# A minibinder for a DUF3791 domain-containing protein from Cloacibacillus porcorum

The target is a DUF3791 domain-containing protein from Cloacibacillus porcorum; the sequence shown may be one domain of it. The binder is a 92-residue minibinder. Every structure and every outcome described here is computed, not measured at the bench, so whether any of these designs really binds is unknown.

Target sequence: MKIGYNFYEINTHYEEAGGVDRLEKKAEFVSSCIEAYKVRHAMKGADAANMFEKEGVLDYLIDGYDVLHTQSLEYVIDEIELYLKKRGAVR

Starting binder sequence: SLREYLRELKRRYGPDATYATVVRELVEEGRLSEEDVEAYKAAVEYVARRRALGIDPEDDEEYRRIRELARRLQRRIDEAYAEALRERERRQ

Co-folded model of the target and the binder:
Amino acid sequence: MKIGYNFYEINTHYEEAGGVDRLEKKAEFVSSCIEAYKVRHAMKGADAANMFEKEGVLDYLIDGYDVLHTQSLEYVIDEIELYLKKRGAVR
Amino acid sequence: SLREYLRELKRRYGPDATYATVVRELVEEGRLSEEDVEAYKAAVEYVARRRALGIDPEDDEEYRRIRELARRLQRRIDEAYAEALRERERRQ
């Protein structure tokens, strides 16, 4: 370990990494939702990802990222299911 | 309540919790291109989808290029966001 990042170095690193970190965190969050939905519903291959794109779930997750990523994954999948039911995309 | 939740989010995470709101305002004010924000969102969706399929960006030239585009757009948006925050600090 480089001995002790001071507070200024940590904050500077955070700000620079915040942009890259934000992209990677959004992508990771959305992909985790795809995988979790796929597992919960026993879907194959790319079926969950394709359905998410088709039904606007990807946009829904990205537009709501600030709030949704702070919730449990189980809560977010429940919200996705509700969204899909309202659209008539699932029974 | 949702209001209480949002207040706690802002307290815990600070400016990052209001990122989407500031970006929307910057677009409405003409200080950030709506086209850039939409391209950024599309690129993030593409990256997330490829990531969920387990595809390594080093194995796919298109994925690598789109990921780099997303990074550049993120930086541009973050620069506008940071300027908006600095303006708020000067008013305090």

The site on the target is mostly helical, with a short loop contribution from G45 and A46. It mixes three kinds of surface. A nonpolar strip runs through V20, L23, A27, V30 and I34, with L58 and I62 nearby. Acidic residues flank it: E24, E28 and E35 on one stretch, and E53, D59, D63 and D66 on others. R22 and K26 supply positive charge.

The starting binder meets this surface mainly with helices 3 and 4. On helix 3, K41 pairs with D63, R49 with E53, and V44, V47, A48 and A52 lie against nonpolar or small target residues. On helix 4, R67 and R71 form salt bridges with E24, D78 forms one with R22, and Q74 hydrogen-bonds to the backbone of L23. From helix 2, the backbone of A20 hydrogen-bonds to D66. Each variant below is compared with the reference, meaning the best design so far.

## A20Y/A52K

Per the model, A20Y/A52K probably lowers affinity for the target, and by a large margin. In the reference, A20 on helix 2 makes its backbone hydrogen bond to target D66, while A52 on helix 3 sits against S31 and I34. The variant has no reliably predicted pose, so its new contacts cannot be read. Size is a plausible cause, since both mutations put a long side chain where a small one sits, but the two are not separated. The reference is unchanged.

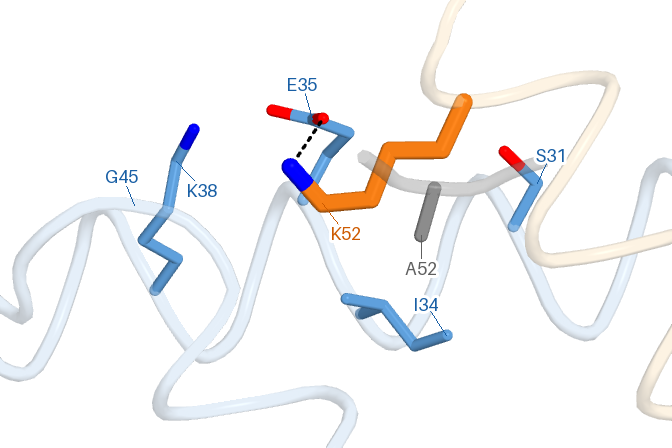
Close-up of A52K, with the old side chain in gray, the new one in orange, and target residues S31, I34, E35, K38 and G45 in blue. Dashes in these pictures mark polar contacts in a single prediction; a bond that most other predictions lack is treated as absent in the text.

## V22A/R71L/Y81L

If the binder undergoes V22A/R71L/Y81L, its complex with the target is predicted to form more readily. V22 on helix 2 and Y81 on helix 4 have no steady target contact before or after. R71, also on helix 4, gives up its salt bridge with E24; L71 keeps the contact with L23 and adds V20. The pose shifts, Y40 gains a hydrogen bond to K26, and the Q74 side chain moves its hydrogen bond from the backbone of L23 to that of G19. A nonpolar side chain plausibly suits V20 and L23, though the gain belongs to the three mutations together. All three carry forward into the reference.

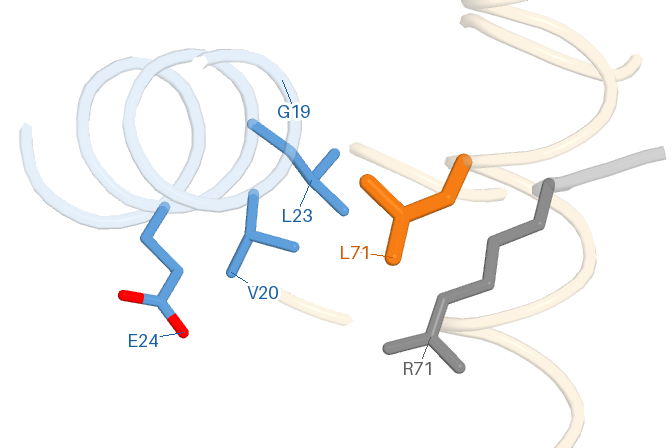
Close-up of R71L beside target residues G19, V20, L23 and E24.

## R51E/R75A/E87L

If R51E/R75A/E87L is introduced, the modelled verdict for binding is a severe impairment. R51 on helix 3 lies against target A27 and pairs with E28. E51 still touches E28, but now as one negative charge beside another. R75 and E87 on helix 4 have no steady target contact in either form. The pose shifts and the backbone hydrogen bond from A52 to S31 is lost. Charge repulsion at E28 is a likely contributor, but this variant does not isolate it. The reference stays as it is.

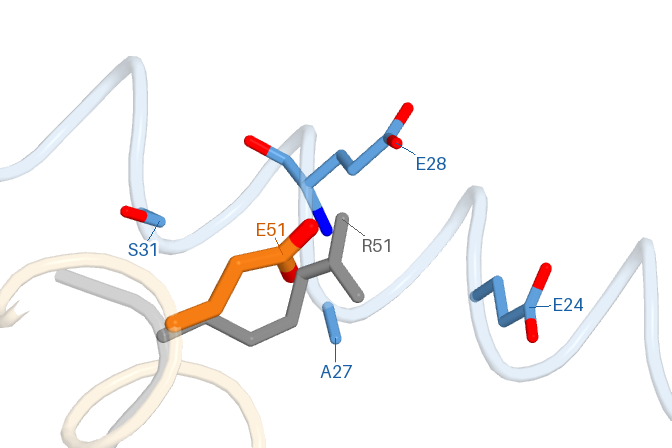
Close-up of R51E beside target residues E24, A27, E28 and S31.

## V44L/D78Y/E79Y

Tagged V44L/D78Y/E79Y, the binder is now predicted to bind the target far less readily. In the reference, V44 on helix 3 rests on K26 and I62, and D78 on helix 4 forms a salt bridge with R22; neighboring E79 has no steady contact. The variant gives no dependable pose, so the contacts cannot show which mutation matters. Losing the negative charge opposite R22 may contribute, since tyrosine cannot replace it. The reference does not change.

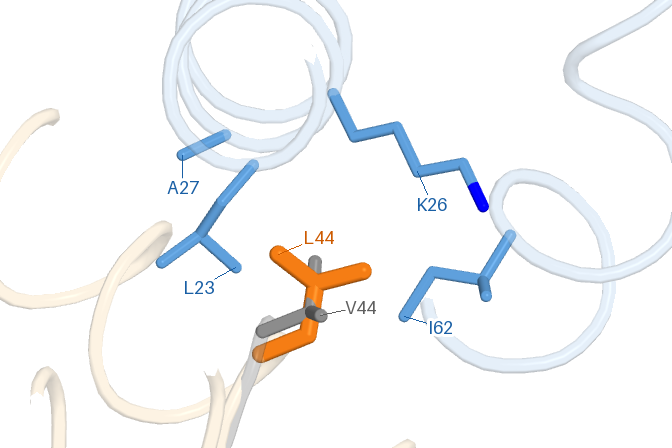
Close-up of V44L beside target residues L23, K26, A27 and I62.

## Y63A/R67M/Q74E

If Y63A/R67M/Q74E is made, binding to the target is likely to be poorer, by the model's estimate. All three positions are on helix 4. Y63 has no steady target contact, and neither does A63. R67 trades its salt bridge with E24 for a nonpolar contact between M67 and L23. Q74 hydrogen-bonds to R22 and to the backbone of G19; E74 keeps hold of R22 through a salt bridge but loses G19. The pose shifts, and R49 drops its hydrogen bond to N50. Methionine's lack of charge beside E24 may contribute, but no single mutation can be blamed here. The reference is kept.

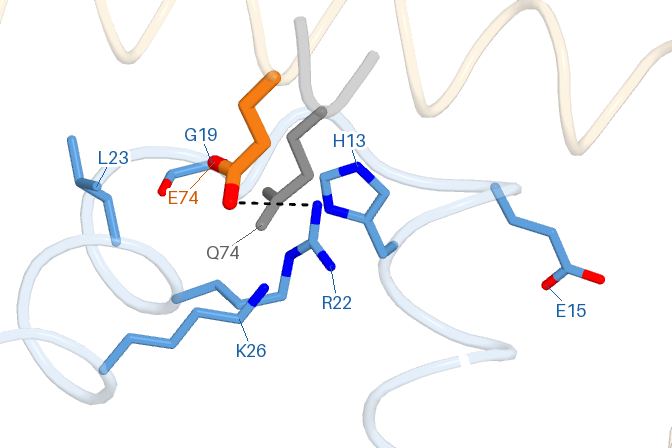
Close-up of Q74E beside target residues H13, E15, G19, R22, L23 and K26.

## R51D

Where R51D is made, this binder's predicted affinity slips. This is a single mutation, so the effect can be assigned to position 51 on helix 3. The arginine's salt bridge with E28 disappears, and the shorter D51 only grazes A27 and S31 as the pose shifts. The likely reason is charge: an acidic side chain has no favorable partner in E28. The reference remains in place.

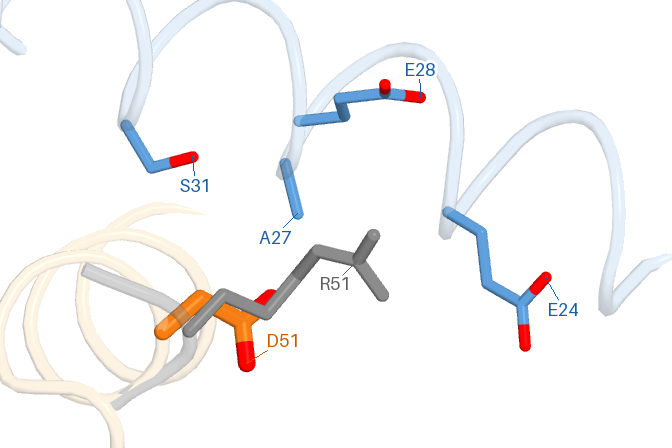
Close-up of R51D beside target residues E24, A27, E28 and S31.

## E38R/Q74E

Per the model, E38R/Q74E probably lowers affinity for the target. E38 on helix 3 sits near D59, an unfavorable pairing of like charges. R38 removes that clash but finds no steady contact of its own. On helix 4, E74 again holds R22 with a salt bridge while losing the hydrogen bond to the backbone of G19. The pose shifts. That lost bond may outweigh the relief at D59, although the pair of mutations leaves this open. The reference is not replaced.

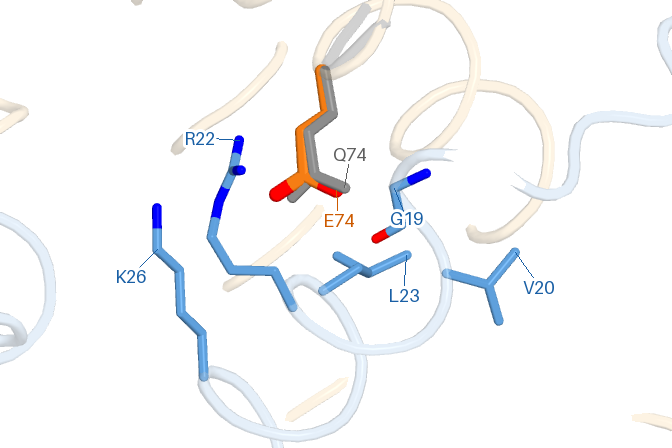
Close-up of Q74E, with the old binder laid onto the new pose, beside target residues G19, V20, R22, L23 and K26.

## Y40M/E45A/R51K

If the binder undergoes Y40M/E45A/R51K, its complex with the target is expected to form about as readily. All three mutations are on helix 3. M40 loses the hydrogen bond that Y40 makes to K26. A45 keeps the contact with L58 but gives up I62, along with the like charge near D59. K51 still touches A27 and pairs with E24 instead of E28. The pose shifts and Q74 loses its bond to the backbone of G19. Lysine keeps the positive charge at position 51, which may help, but gains and losses could be canceling. The reference stands.

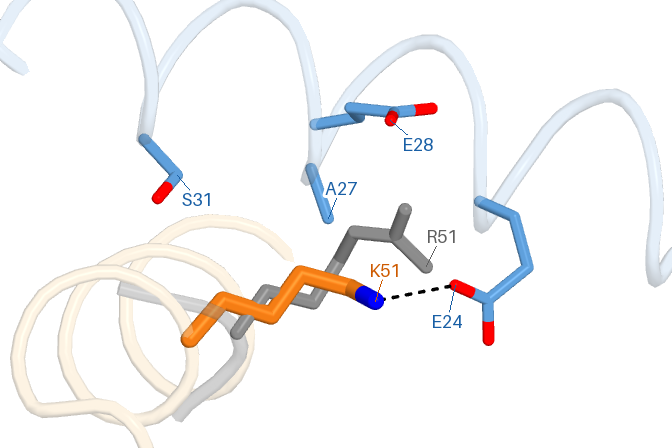
Close-up of R51K beside target residues E24, A27, E28 and S31.

## Q74E

If Q74E is introduced, the computed verdict for binding is a large impairment. Made alone, the mutation shows its own effect. E74 on helix 4 forms salt bridges with both R22 and K26, yet loses the hydrogen bond to the backbone of G19. The pose shifts, K41 leaves I62, and E45 comes close to E53, like charge against like. The added salt bridges evidently do not compensate in the model; the lost bond and the disturbed helix 3 contacts are the likelier reasons. The reference is untouched.

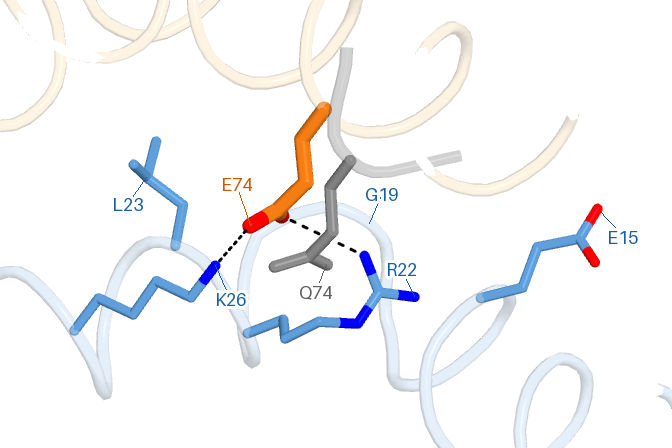
Close-up of Q74E beside target residues E15, G19, R22, L23 and K26.

## E45S/L71R

Tagged E45S/L71R, the binder is now predicted to bind the target much as before. On helix 3, S45 keeps the contact with L58 but not I62, and the negative charge near D59 is gone. On helix 4, R71 still touches V20 and L23 and adds a salt bridge with E24. The pose shifts and Q74 loses its hydrogen bond to the backbone of G19. That loss may offset the better charge pattern, though the two mutations are not separated here. Neither is carried forward.

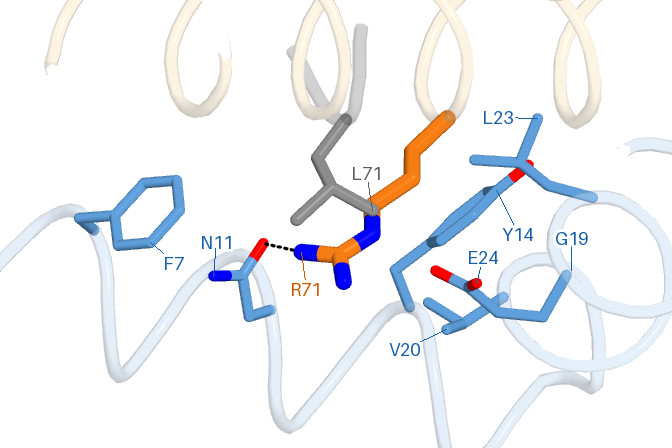
Close-up of L71R beside target residues F7, N11, Y14, G19, V20, L23 and E24.

## R49W/L71F

If R49W/L71F is made, binding to the target is likely to be much poorer, according to the model. R49 on helix 3 pairs with E53, hydrogen-bonds to N50 and touches L58. L71 on helix 4 covers V20 and L23. No trustworthy pose emerges for the variant, so the replacements cannot be judged by their contacts. Tryptophan carries no charge to offer E53, which is a plausible reason, but L71F is present too. The reference holds.

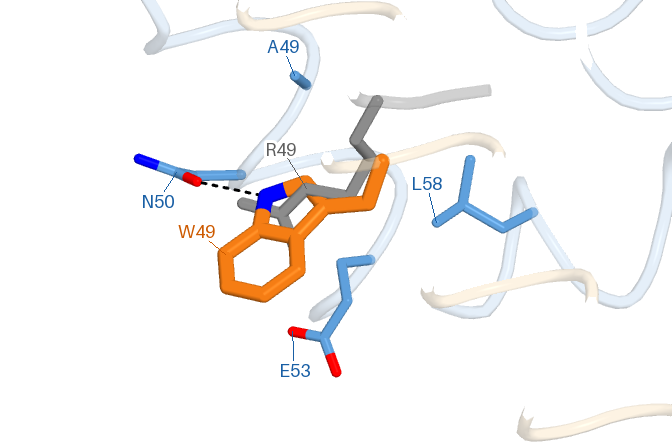
Close-up of R49W beside target residues A49, N50, E53 and L58.

## Y19Q/A20K/E79H

Where Y19Q/A20K/E79H is made, this binder's predicted affinity slips badly. On helix 2, Y19 loses its hydrogen bond to R22, and the backbone bond to D66 passes from A20 to Q19. K20 forms a salt bridge with D63. On helix 4, H79 does no more than graze N11. The pose shifts; K41 gains a salt bridge with D59 and R75 touches E15, while the A52 backbone loses its bond to S31. The contacts do not explain so large a drop, since several of the new ones pair opposite charges. The reference is retained.

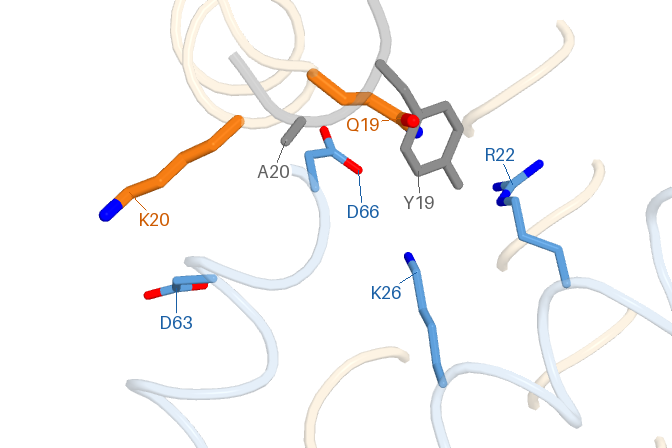
Close-up of Y19Q and A20K beside target residues R22, K26, D63 and D66.

## R51E

Per the model, R51E probably lowers affinity for the target. Here the mutation stands alone on helix 3, without R75A or E87L. R51's contact with A27 and salt bridge with E28 give way to E51 lying against E28 with matching negative charge, and the pose shifts. Repulsion is the natural inference, and it agrees with R51D, the other acidic replacement tested alone. The reference stays the same.

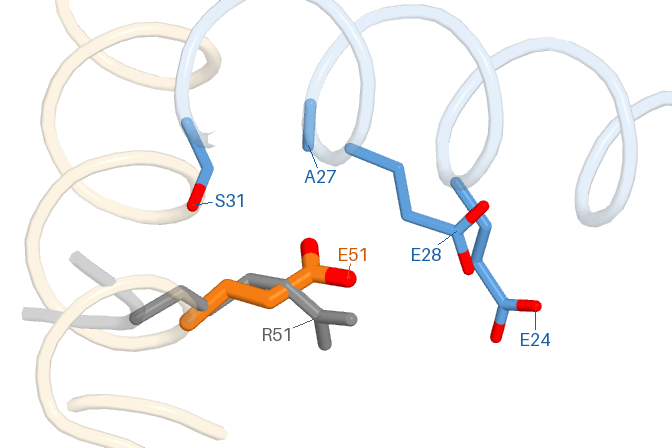
Close-up of R51E alone, beside target residues E24, A27, E28 and S31.

## A48T

If the binder undergoes A48T, its complex with the target is predicted to form far less readily. Position 48 is in the middle of helix 3, and both alanine and threonine touch A27 and V30. What changes is around it: the pose shifts, K41 leaves I62 and V47 leaves A27. Threonine is larger than alanine, so it may be pushing the helix out of its fit. The reference remains as before.

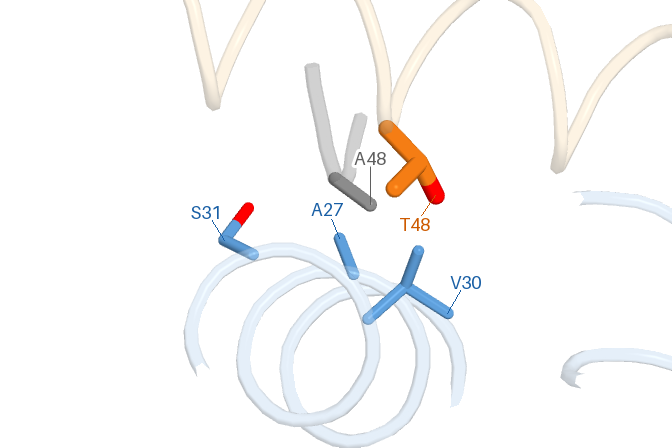
Close-up of A48T beside target residues A27, V30 and S31.

## E45S

If E45S is introduced, the modelled verdict for binding is improvement. On helix 3, E45 touches L58 and I62 but holds a negative charge near D59. S45 keeps only L58, and the pose shifts. Removing the like charge is the likely benefit, apparently worth more than the contact with I62. Since E45S/L71R is merely level with the same reference, L71R probably offsets this gain. E45S carries forward.

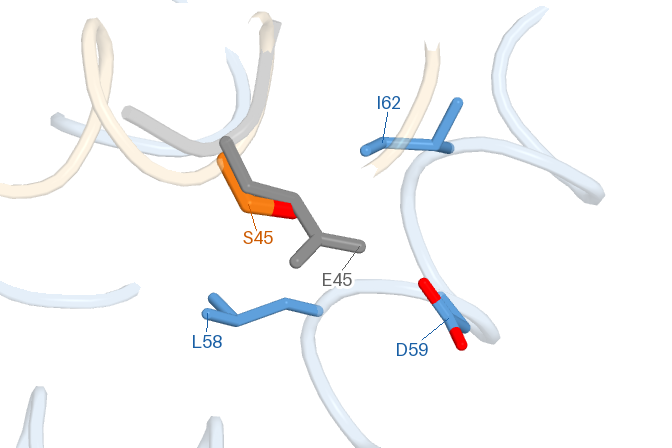
Close-up of E45S beside target residues L58, D59 and I62.

## V47I/R50A

Tagged V47I/R50A, the binder is now predicted to bind the target more readily. Both positions are on helix 3. I47 touches A27 just as V47 does, and position 50 has no steady target contact with either side chain. Nearby, A48 gains a contact with S31. Isoleucine's slightly larger nonpolar surface may help against A27, but the contacts barely change and the credit cannot be divided. Both mutations join the reference.

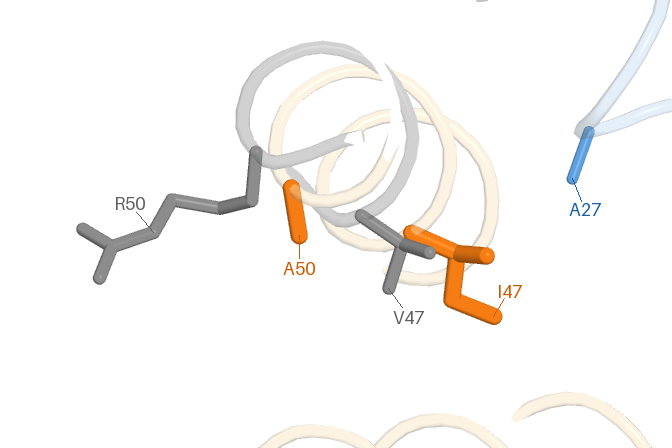
Close-up of V47I and R50A beside target residue A27.

## R72A

If R72A is made, binding to the target is likely to be comparable, in the model's view. R72 on helix 4 has no steady target contact, and A72 has none either. The one recorded gain is distant, where L2 on the binder comes to rest on R22. A side chain that does not engage the target plausibly has little to lose. The reference keeps R72.

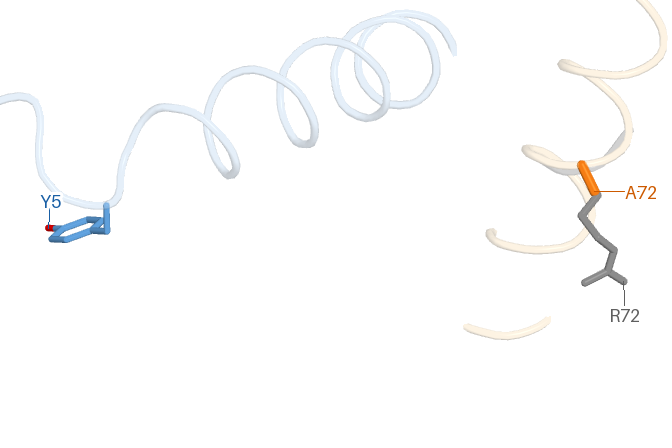
Close-up of R72A beside target residue Y5.

## R67H/L71F

Where R67H/L71F is made, this binder's predicted affinity is more or less preserved. Both positions are on helix 4. H67 replaces the salt bridge to E24 with a hydrogen bond and adds a contact with L23. F71 keeps V20 and L23 but exchanges Y14 for G19. Elsewhere, R49 reaches A49 and Q74 reaches L23. Phenylalanine is nonpolar like leucine, which may be why this surface accepts it. The reference keeps R67 and L71.

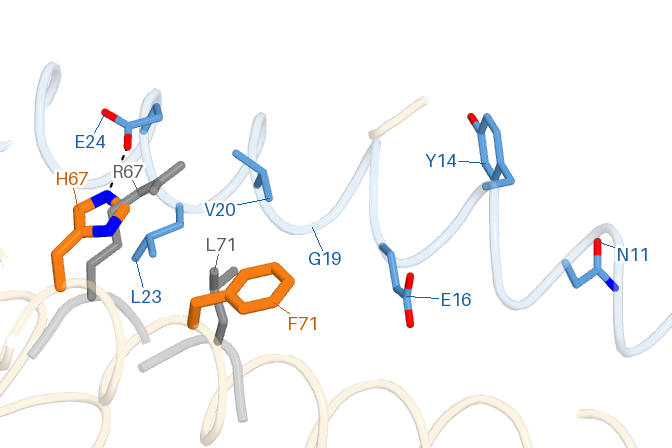
Close-up of L71F and R67H beside target residues N11, Y14, E16, G19, V20, L23 and E24.

## K41R/A52R

Per the model, K41R/A52R probably lowers affinity for the target. On helix 3, R41 keeps the salt bridge with D63 and the contact with I62, and adds D59. R52 pairs with E35 but sits close to K38, like charge to like, and its backbone no longer bonds to S31. L53 leaves A46 and R49 leaves L58, despite small gains by L2, I47 and R49. The crowding and charge at position 52 are the likelier problem, though K41R is not cleared. The reference is unchanged.

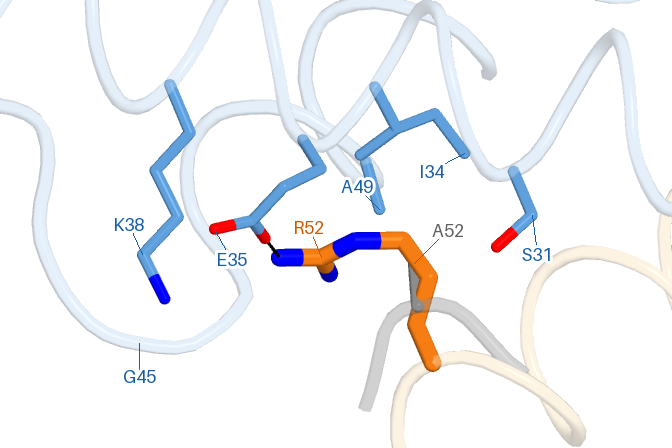
Close-up of A52R beside target residues S31, I34, E35, K38, G45 and A49.

## The best design

The best design carries V22A/E45S/V47I/R50A/R71L/Y81L, and its predicted binding is far better than that of the starting binder. Its modelled interface is confident.

Best binder sequence: SLREYLRELKRRYGPDATYATAVRELVEEGRLSEEDVEAYKAAVSYIARARALGIDPEDDEEYRRIRELALRLQRRIDEALAEALRERERRQ

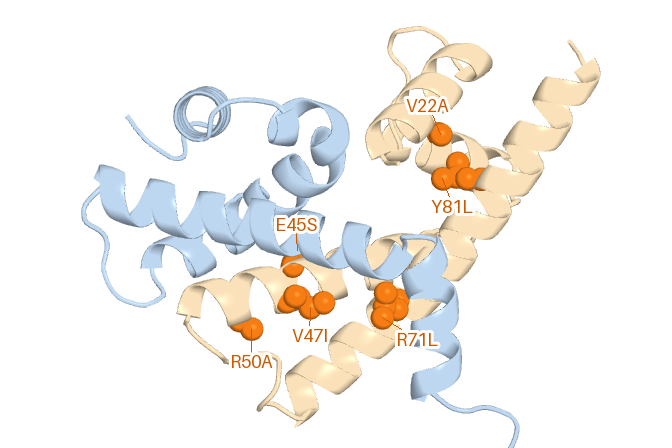
The whole final complex, with the target in pale blue, the binder in pale orange, and the side chains that differ from the start shown as orange spheres.

## What this target wants from a binder

The predictions favor a binder whose helix 3 fits closely and whose charges oppose those of the target. Position 51 needs a positive side chain near E24 and E28. Both acidic replacements lower predicted binding when made alone, while lysine appears tolerable in company. Position 45 favors a small, uncharged residue near D59, with serine the clearest case. Position 48 favors alanine; even threonine is costly.

On helix 4, position 74 favors glutamine, which can reach the backbone of G19. Glutamate is harmful alone, and neither combination containing it recovers, despite its salt bridge with R22. Position 71 favors a nonpolar side chain over V20 and L23: leucine serves well, phenylalanine seems acceptable beside R67H, and arginine probably gives up some benefit.

Other lessons are less certain because the mutations came together. Small residues look preferable at positions 20 and 52, where every larger replacement tried coincides with a loss. Arginine at 49, opposite E53, and aspartate at 78, opposite R22, are sensible to keep. At position 67, arginine pairs with E24 and histidine may substitute, while methionine is doubtful. Lysine at 41 already answers D63, and arginine there shows no proven advantage.

The main things to avoid are negative charge facing E28 or D59, and added bulk where helix 3 sits tight. A new salt bridge is not enough by itself: in these models, several variants gain one and still fare worse when the surrounding fit is disturbed.